Biochemist: The nanobody covers a mostly helical surface on a DUF4258 domain-containing protein from Planctomycetota, where aromatic and small hydrophobic side chains lie among polar and charged ones.

The target sequence is: MQLFQKLKTLVFEERYVIGQHASERLEERGMMEWQAVVGLANGVLLKERLDAQPNPIIEVSQILEDGTRVKAVWSYLGNSGFAKLVTVHYFDEE

The starting nanobody is: QVQLVESGGGLVQAGGSLRLSCAASGSISSINIMGWYRQAPGKQRELVAAIASTGDTLYADSVKGRFTLSRDNAKNTVYLQMNSLKPEDTAVYYCNVRSRGRYWGQGTQVTVSS

Structure prediction before any mutation:
């Protein structure tokens, strides 16, 4: 829970970046970046991986405005103190 | 396209309470974040509290236990109950909505006298 709260705070403070891979995944389904950003706050924490390399991550489940379910992967960039949206996965692809 | 109307600010003695309200109107996505930021003279604007459309909340460490944010989704309105106010809470408080865009209220002054 501590990492999830930290990342939500960073995103609310505008201290985040959208990774290129995440941007491409969103574009493939016509999803807007704001939906993934807001989804961190409205989502359900699935997992925290404090030992992930190179940076710790969380996985968050959310339902987008059109009803699409996604899993977003956010990381904490310890050197800069920013959150990064690393990628999104669509549950209907599993 | 989103309009925010804030109310409830004012002057209060230390230890007192105030309740801020912010009503949002216009084209607002059902998935959004509403909340409050504040800015004291000479300081950067800082997050005070935010509440997701699901009701989940986040508070700045400086206000935890003293402030409570709640939301009436039917009215698109958030309320910030501020208890045990301190002089360092003195600031202009801004309502904020985050959805496709980021929308701000005009700000309401809160002044806490010792």
């Amino acid at each position: 829970m501590q990492l999830f709260q930290k990342l939500k705070t960073l995103v609310f403070e505008e201290r985040y970046v959208i990774g290129q891979h995440a941007s491409e995944r969103l574009e493939e389904r016509g999803m807007m970046e704001w939906q993934a950003v807001v989804g961190l706050a409205n989502g359900v924490l699935l997992k925290e991986r404090l030992d992930a390399q190179p940076n710790p991550i969380i996985e968050v489940s959310q339902i987008l405005e059109d009803g699409t379910r996604v899993k977003a992967v956010w990381s904490y960039l310890g050197n800069s103190g920013f959150a990064k949206l690393v990628t999104v996965h669509y549950f209907d692809e599993e | 396209q989103v309009q925010l109307v804030e109310s409830g600010g004012g002057l209060v003695q230390a230890g007192g309470s105030l309740r801020l309200s912010c009503a949002a109107s216009g084209s607002i996505s059902s998935i959004n974040i509403m909340g409050w930021y504040r800015q004291a003279p000479g300081k950067q604007r800082e997050l005070v509290a935010a509440i997701a459309s699901t009701g989940d909340t986040l508070y700045a460490d400086s206000v935890k236990g003293r402030f409570t944010l709640s939301r009436d989704n039917a009215k698109n309105t958030v309320y910030l109950q501020m208890n045990s106010l301190k002089p360092e809470d003195t600031a202009v408080y801004y309502c904020n909505v985050r959805s496709r865009g980021r929308y701000w209220g005009q700000g309401t002054q809160v002044t806490v006298s010792s």

How do they meet?

Structural biologist: All the structures and binding outcomes here come from computational prediction, not from measurement. Numbering runs sequentially along each chain, without an antibody scheme. CDR1 reaches target Trp34, Asn42 and Glu65, while CDR2 lies over target Lys8, Phe12, Ala41 and Asn42. The framework also touches Phe12, and CDR3 meets target Glu14, Tyr16 and Trp34. Each candidate is compared with the baseline, the best design so far.

Biochemist: The first swap is I33V, in CDR1. What does the isoleucine touch?

Structural biologist: It rests against target Phe12, Val38 and Ala41. With valine, predicted affinity is far lower, and no reliable binding pose emerges. Valine is just one carbon smaller, so that carbon may be needed to fill this hydrophobic patch.

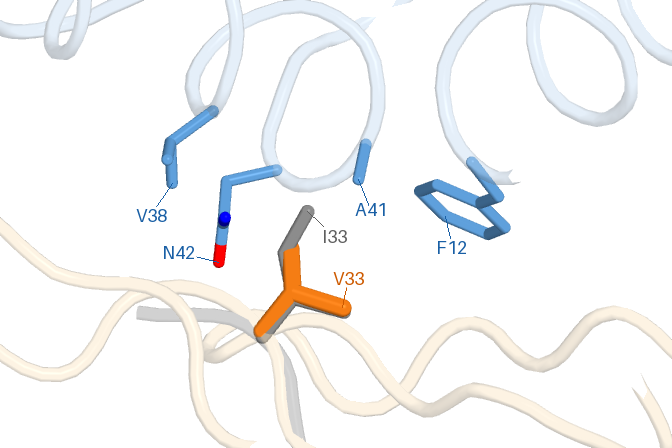
I33V is overlaid on the earlier design's pose, with the old side chain gray, the new one orange, and target Phe12, Val38, Ala41 and Asn42 blue. Throughout, dashed lines are the polar contacts of just the one model drawn; the text counts only contacts that most of the models share.

Biochemist: What about S53T, in CDR2?

Structural biologist: Binder Ser53 hydrogen-bonds through its backbone to target Asn42. The candidate is far superior by the score and becomes the baseline. Threonine keeps that bond, while in CDR1, Ser30 and Ile31 take over from Ser29 in hydrogen bonding to target Glu65. The branched side chain may steady CDR2 and shift how the nanobody sits, though the local contact alone doesn't explain the gain.

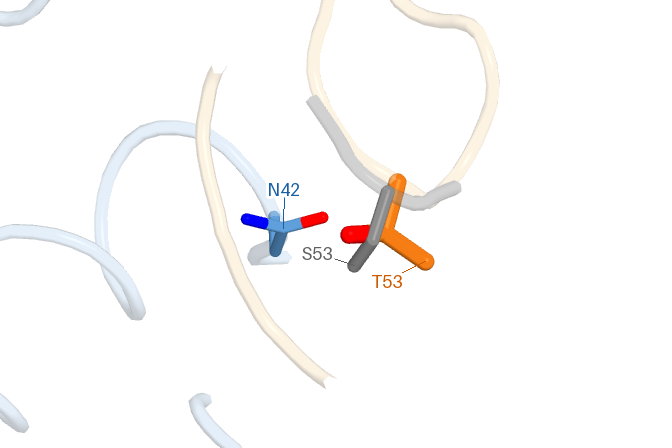
S53T is shown beside target Asn42.

Biochemist: How does N32R fare in CDR1?

Structural biologist: The backbone of binder Asn32 also bonds to target Asn42. The calculation disfavors this swap. Arginine forms a salt bridge with target Glu65, but the Asn42 bond disappears, as do binder Ser30's bonds to Glu65 and binder Ile31's packing against Asn42. The new charge pair seems to come at the expense of the loop's fit.

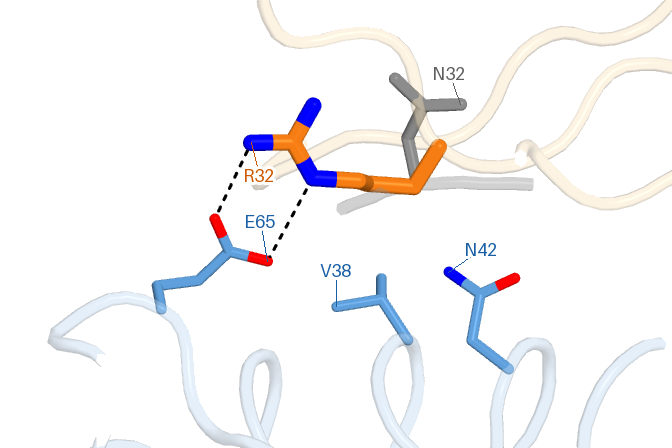
N32R is shown with target Val38, Asn42 and Glu65.

Biochemist: And T54Y, in CDR2?

Structural biologist: Binder Thr54 lies against target Asn42 and makes a backbone hydrogen bond to it. Predicted affinity is lower with tyrosine. The bond survives but the packing goes, probably because the large ring cannot tuck in where threonine does.

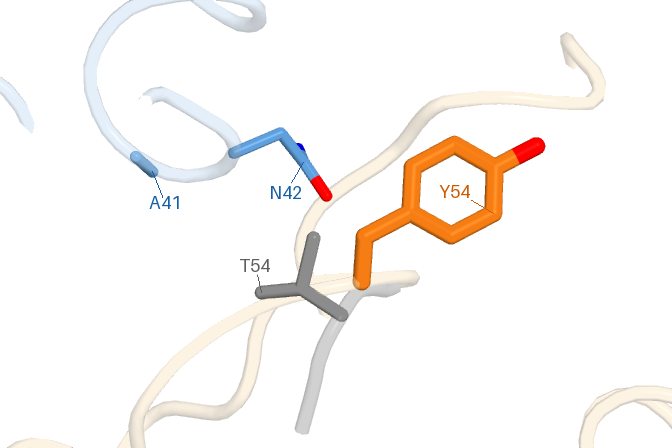
T54Y appears next to target Ala41 and Asn42.

Biochemist: Further along CDR2, what does L58T do?

Structural biologist: In the baseline, binder Leu58 touches target Gln5 and Lys8. Threonine is favored by the calculation, so it is carried forward with S53T. It contacts target Phe12 instead, while binder Ile31 loses its backbone bond to target Glu65. A smaller, partly polar side chain may sit more comfortably against this helix, which mixes polar and aromatic groups.

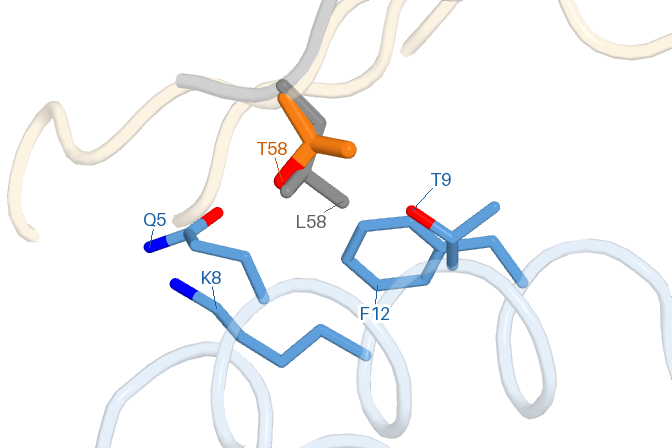
L58T is drawn with target Gln5, Lys8, Thr9 and Phe12.

Biochemist: Over in CDR3, what happens with R98K?

Structural biologist: Binder Arg98, which starts out bonded to target Glu14 and Tyr16, now leans on target Trp34. The lysine candidate is inferior by the score. It trades that packing for a salt bridge with Glu14, which suggests that positive charge alone cannot replace arginine's reach and broad, flat tip.

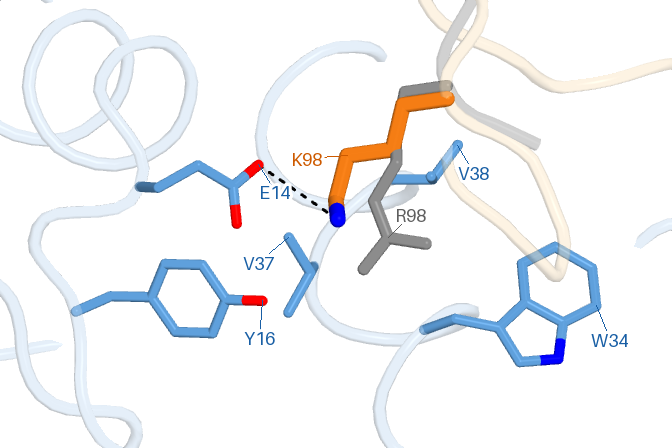
R98K is shown among target Glu14, Tyr16, Trp34, Val37 and Val38.

Biochemist: What of N32S, back in CDR1?

Structural biologist: Binder Asn32 still has its backbone bond to target Asn42. Serine makes predicted affinity much lower, even though that bond remains. Binder Ser30 loses its side-chain bond to target Glu65, and binder Ile31 leaves Glu65 and touches target Val38. Asparagine may help shape the loop, but these modest shifts don't fully account for so large a drop.

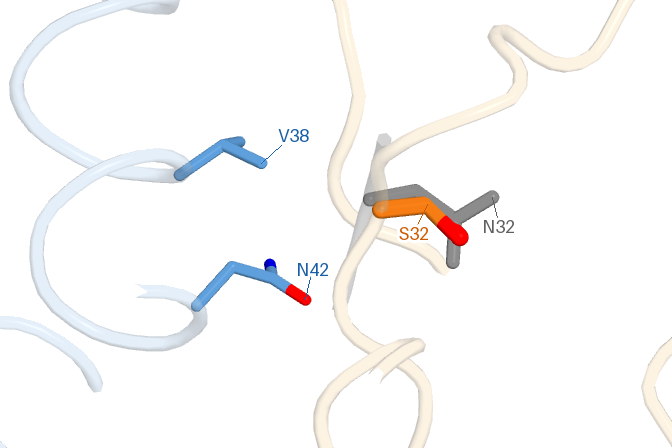
N32S appears with target Val38 and Asn42.

Biochemist: How does R98T compare with the baseline?

Structural biologist: This replaces the CDR3 arginine resting on target Trp34, and the calculation disfavors it. Threonine only grazes target Val37 and Val38. Elsewhere, binder Leu47 picks up target Glu13, and binder Ile31 lets go of target Glu65. Threonine is probably too short to cover the surface that arginine reaches.

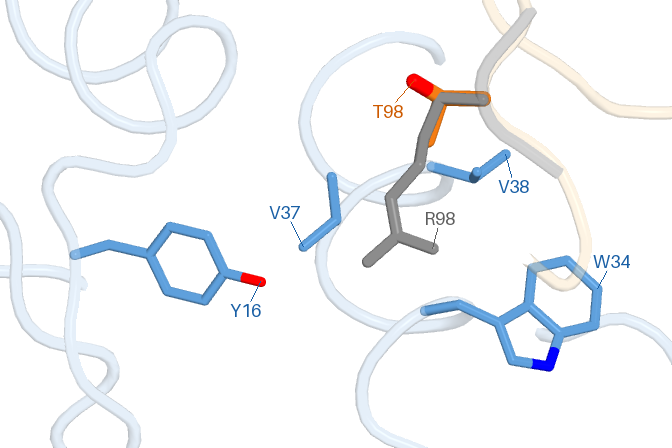
R98T is drawn with target Tyr16, Trp34, Val37 and Val38.

Biochemist: And R100N, in the same loop?

Structural biologist: Binder Arg100 also lies against target Trp34. Predicted affinity is about the same, so the baseline stays. Asparagine maintains the contact, and binder Ile31 regains its backbone bond to target Glu65. Touching the ring from this position apparently requires neither length nor charge.

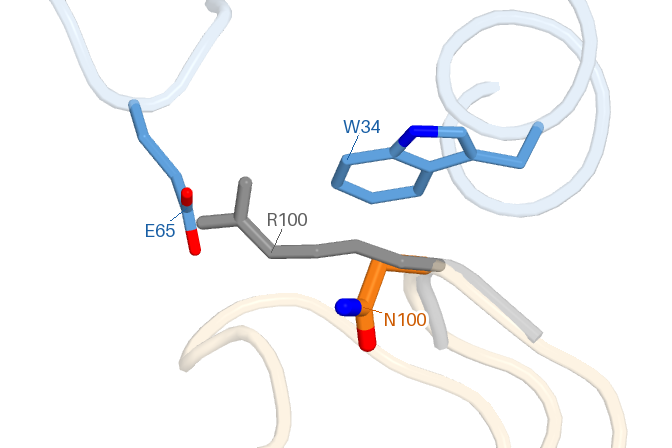
R100N is shown near target Trp34 and Glu65.

Biochemist: What does S30I do in CDR1?

Structural biologist: Binder Ser30 hydrogen-bonds to target Glu65 through both backbone and side chain. The candidate is roughly level by the score and is not kept. Isoleucine retains only the backbone bond, while neighboring Ile31 gains its own to Glu65. Either the hydroxyl contributes little or the new bond compensates.

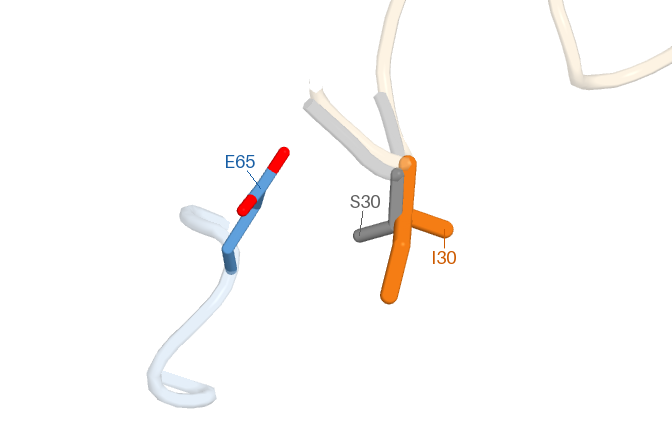
S30I appears beside target Glu65.

Biochemist: Next door, how about S29N?

Structural biologist: Binder Ser29 touches target Trp34. The calculation has no clear preference, and serine stays. Asparagine touches the same ring, binder Ile31 adds a backbone bond to target Glu65, and binder Arg100 reaches target Met32. Either small polar residue seems to fit, and the extra contacts bring no evident benefit.

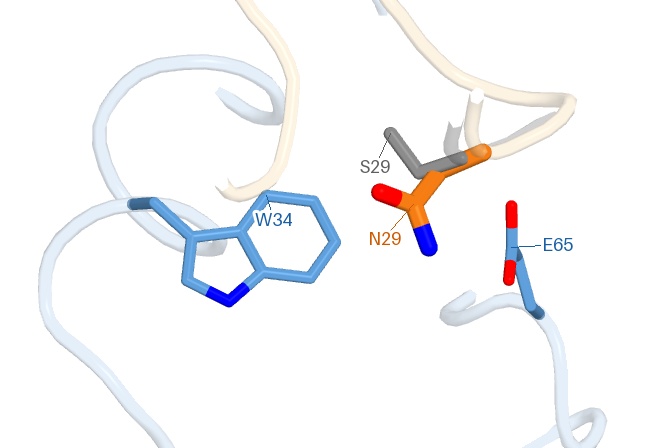
S29N is drawn with target Trp34 and Glu65.

Biochemist: What happens with D56W, in CDR2?

Structural biologist: Binder Asp56 forms a salt bridge with target Lys8. Predicted affinity is higher with tryptophan, which joins S53T+L58T in the baseline. It spreads over target Lys8, Thr9 and Ala41 and hydrogen-bonds to target Gln5. Other contacts adjust: binder Thr54 adds a bond to target Asn42, binder Ile33 loses target Val38, and framework Tyr37 switches from bonding with target Phe12 to packing against it. Burying a broad ring probably outweighs a salt bridge that competes with water.

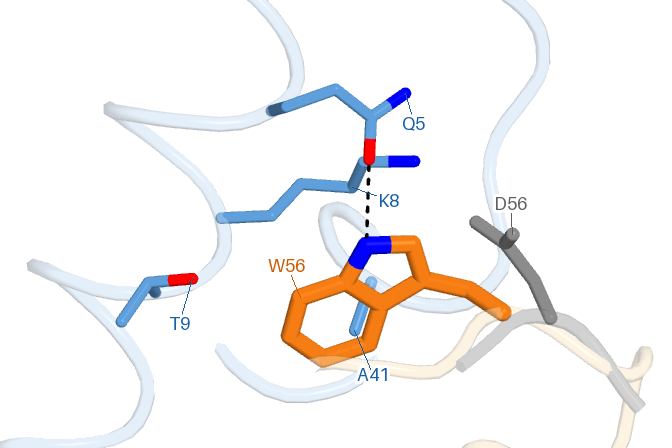
D56W is shown with target Gln5, Lys8, Thr9 and Ala41.

Biochemist: How does I31V fare in CDR1?

Structural biologist: Binder Ile31 sits against target Asn42 and Glu65. Valine is about equal by the score, leaving the baseline as it is. It keeps the Asn42 contact and loses Glu65, so packing against that glutamate appears dispensable.

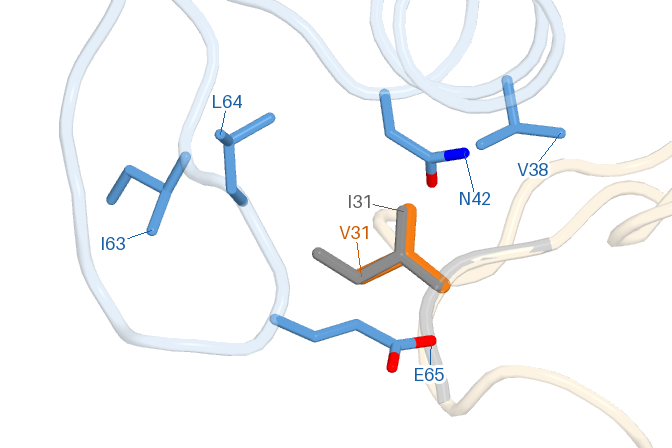
I31V appears among target Val38, Asn42, Ile63, Leu64 and Glu65.

Biochemist: And R98P, in CDR3?

Structural biologist: In this baseline, binder Arg98 lies against target Phe12 and Val37 and hydrogen-bonds to target Tyr16. Proline is strongly disfavored by the calculation, and the nanobody cannot be placed with confidence. Like lysine and threonine, proline lacks arginine's reach and flat, hydrogen-bonding tip, and its constrained backbone may also distort the loop.

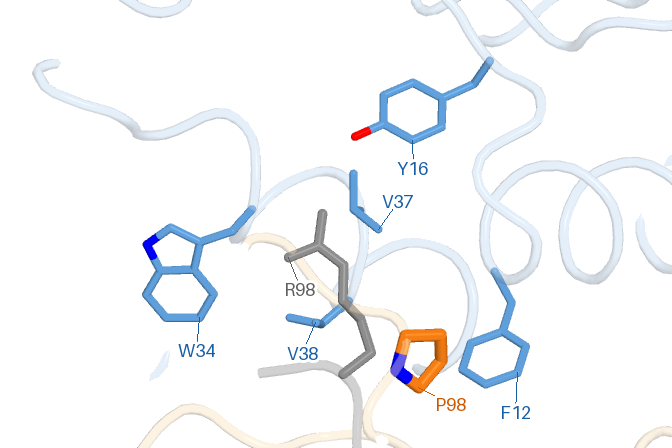
R98P is overlaid on the earlier design's pose, with target Phe12, Tyr16, Trp34, Val37 and Val38.

Biochemist: What about I31L?

Structural biologist: The CDR1 isoleucine still touches target Asn42 and Glu65. Predicted affinity is essentially unchanged, and the swap is not adopted. Leucine, like valine, contacts only Asn42, suggesting that this position accepts aliphatic side chains of several shapes.

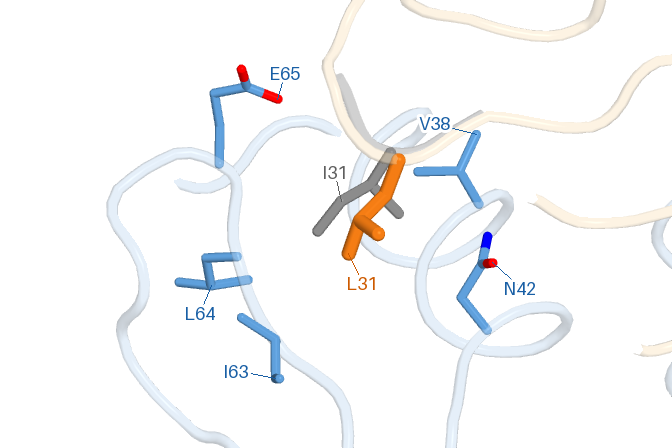
I31L is drawn with target Val38, Asn42, Ile63, Leu64 and Glu65.

Biochemist: One residue along, what does N32D do?

Structural biologist: Binder Asn32 holds target Asn42 through its backbone bond. The aspartate candidate is far inferior by the score. The new residue makes no consistent target contact, and CDR1 rearranges: Ser30 releases target Glu65, Ser29 leaves target Trp34 to bond with Glu65, and Ile31 bonds to Asn42. Aspartate is nearly the same shape as asparagine, so its charge may be unwelcome near Glu65. Since arginine and serine also fall short, the loop may depend on the neutral amide itself.

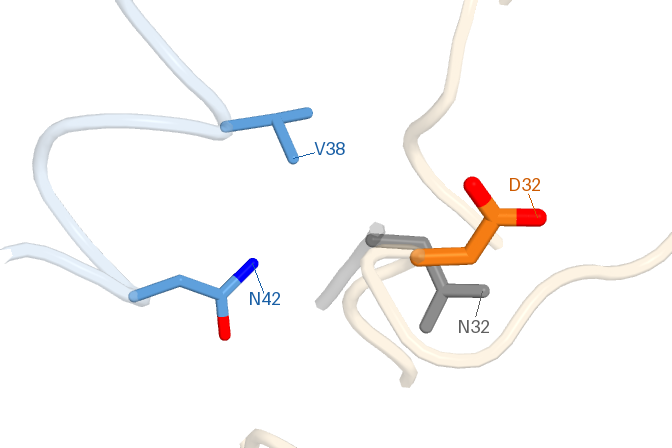
N32D is shown beside target Val38 and Asn42.

Biochemist: How does S30I fare now that the baseline carries D56W?

Structural biologist: Binder Ser30 still bonds to target Glu65 through backbone and hydroxyl. Again the calculation favors neither, so serine remains. Isoleucine keeps the backbone bond, and binder Ile31 exchanges its packing against Glu65 for a backbone bond. The hydroxyl looks replaceable in both settings, so losing its bond is unlikely, by itself, to explain the results at binder position 32.

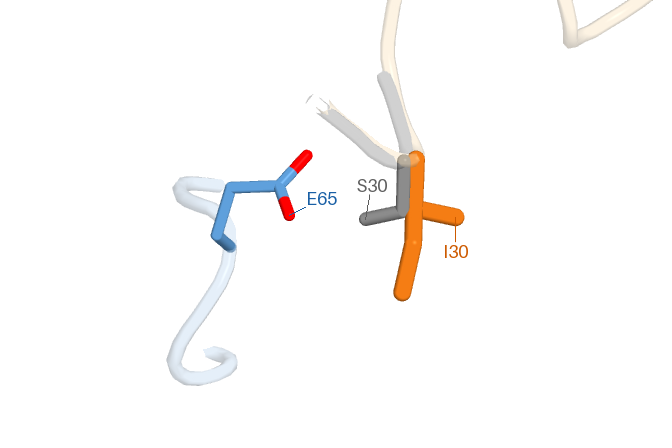
S30I is drawn next to target Glu65.

Biochemist: Which design is best overall?

Structural biologist: The one carrying S53T+D56W+L58T, all in CDR2. Its predicted affinity is far higher than the starting nanobody's, and its interface is modelled with confidence.

Its sequence is: QVQLVESGGGLVQAGGSLRLSCAASGSISSINIMGWYRQAPGKQRELVAAIATTGWTTYADSVKGRFTLSRDNAKNTVYLQMNSLKPEDTAVYYCNVRSRGRYWGQGTQVTVSS

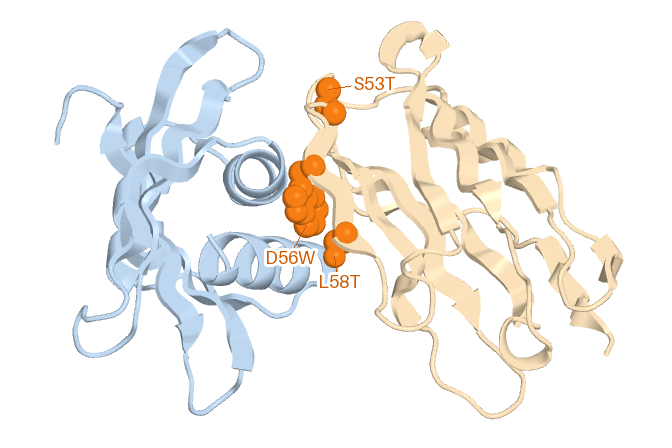
The whole final complex has the target in pale blue and the binder in pale orange, with side chains that differ from the start as orange spheres.

Biochemist: So what does this target want from a binder?

Structural biologist: The predictions favor surrounding target Phe12 with binder Ile33, Tyr37, Leu47, Ala50, Arg98 and Arg102, the last also pairing with target Glu14. Target Asn42 is held by backbone hydrogen bonds from binder Asn32, Thr53 and Thr54. Binder positions 37, 47, 50 and 102 are never varied, so their roles rest on contacts alone.

In CDR2, the calculation favors compact threonines at 53, 54 and 58, with Thr58 ending up bonded to target Thr9, and a broad tryptophan at 56. Elsewhere in the binder it favors keeping asparagine at 32, isoleucine at 33 and arginine at 98, while 29, 30, 31 and 100 tolerate the swaps tried.

The predictions argue against shortening Ile33, putting a bulky ring at 54, or replacing Asn32 or Arg98, even with a close chemical relative or a residue that offers a new salt bridge.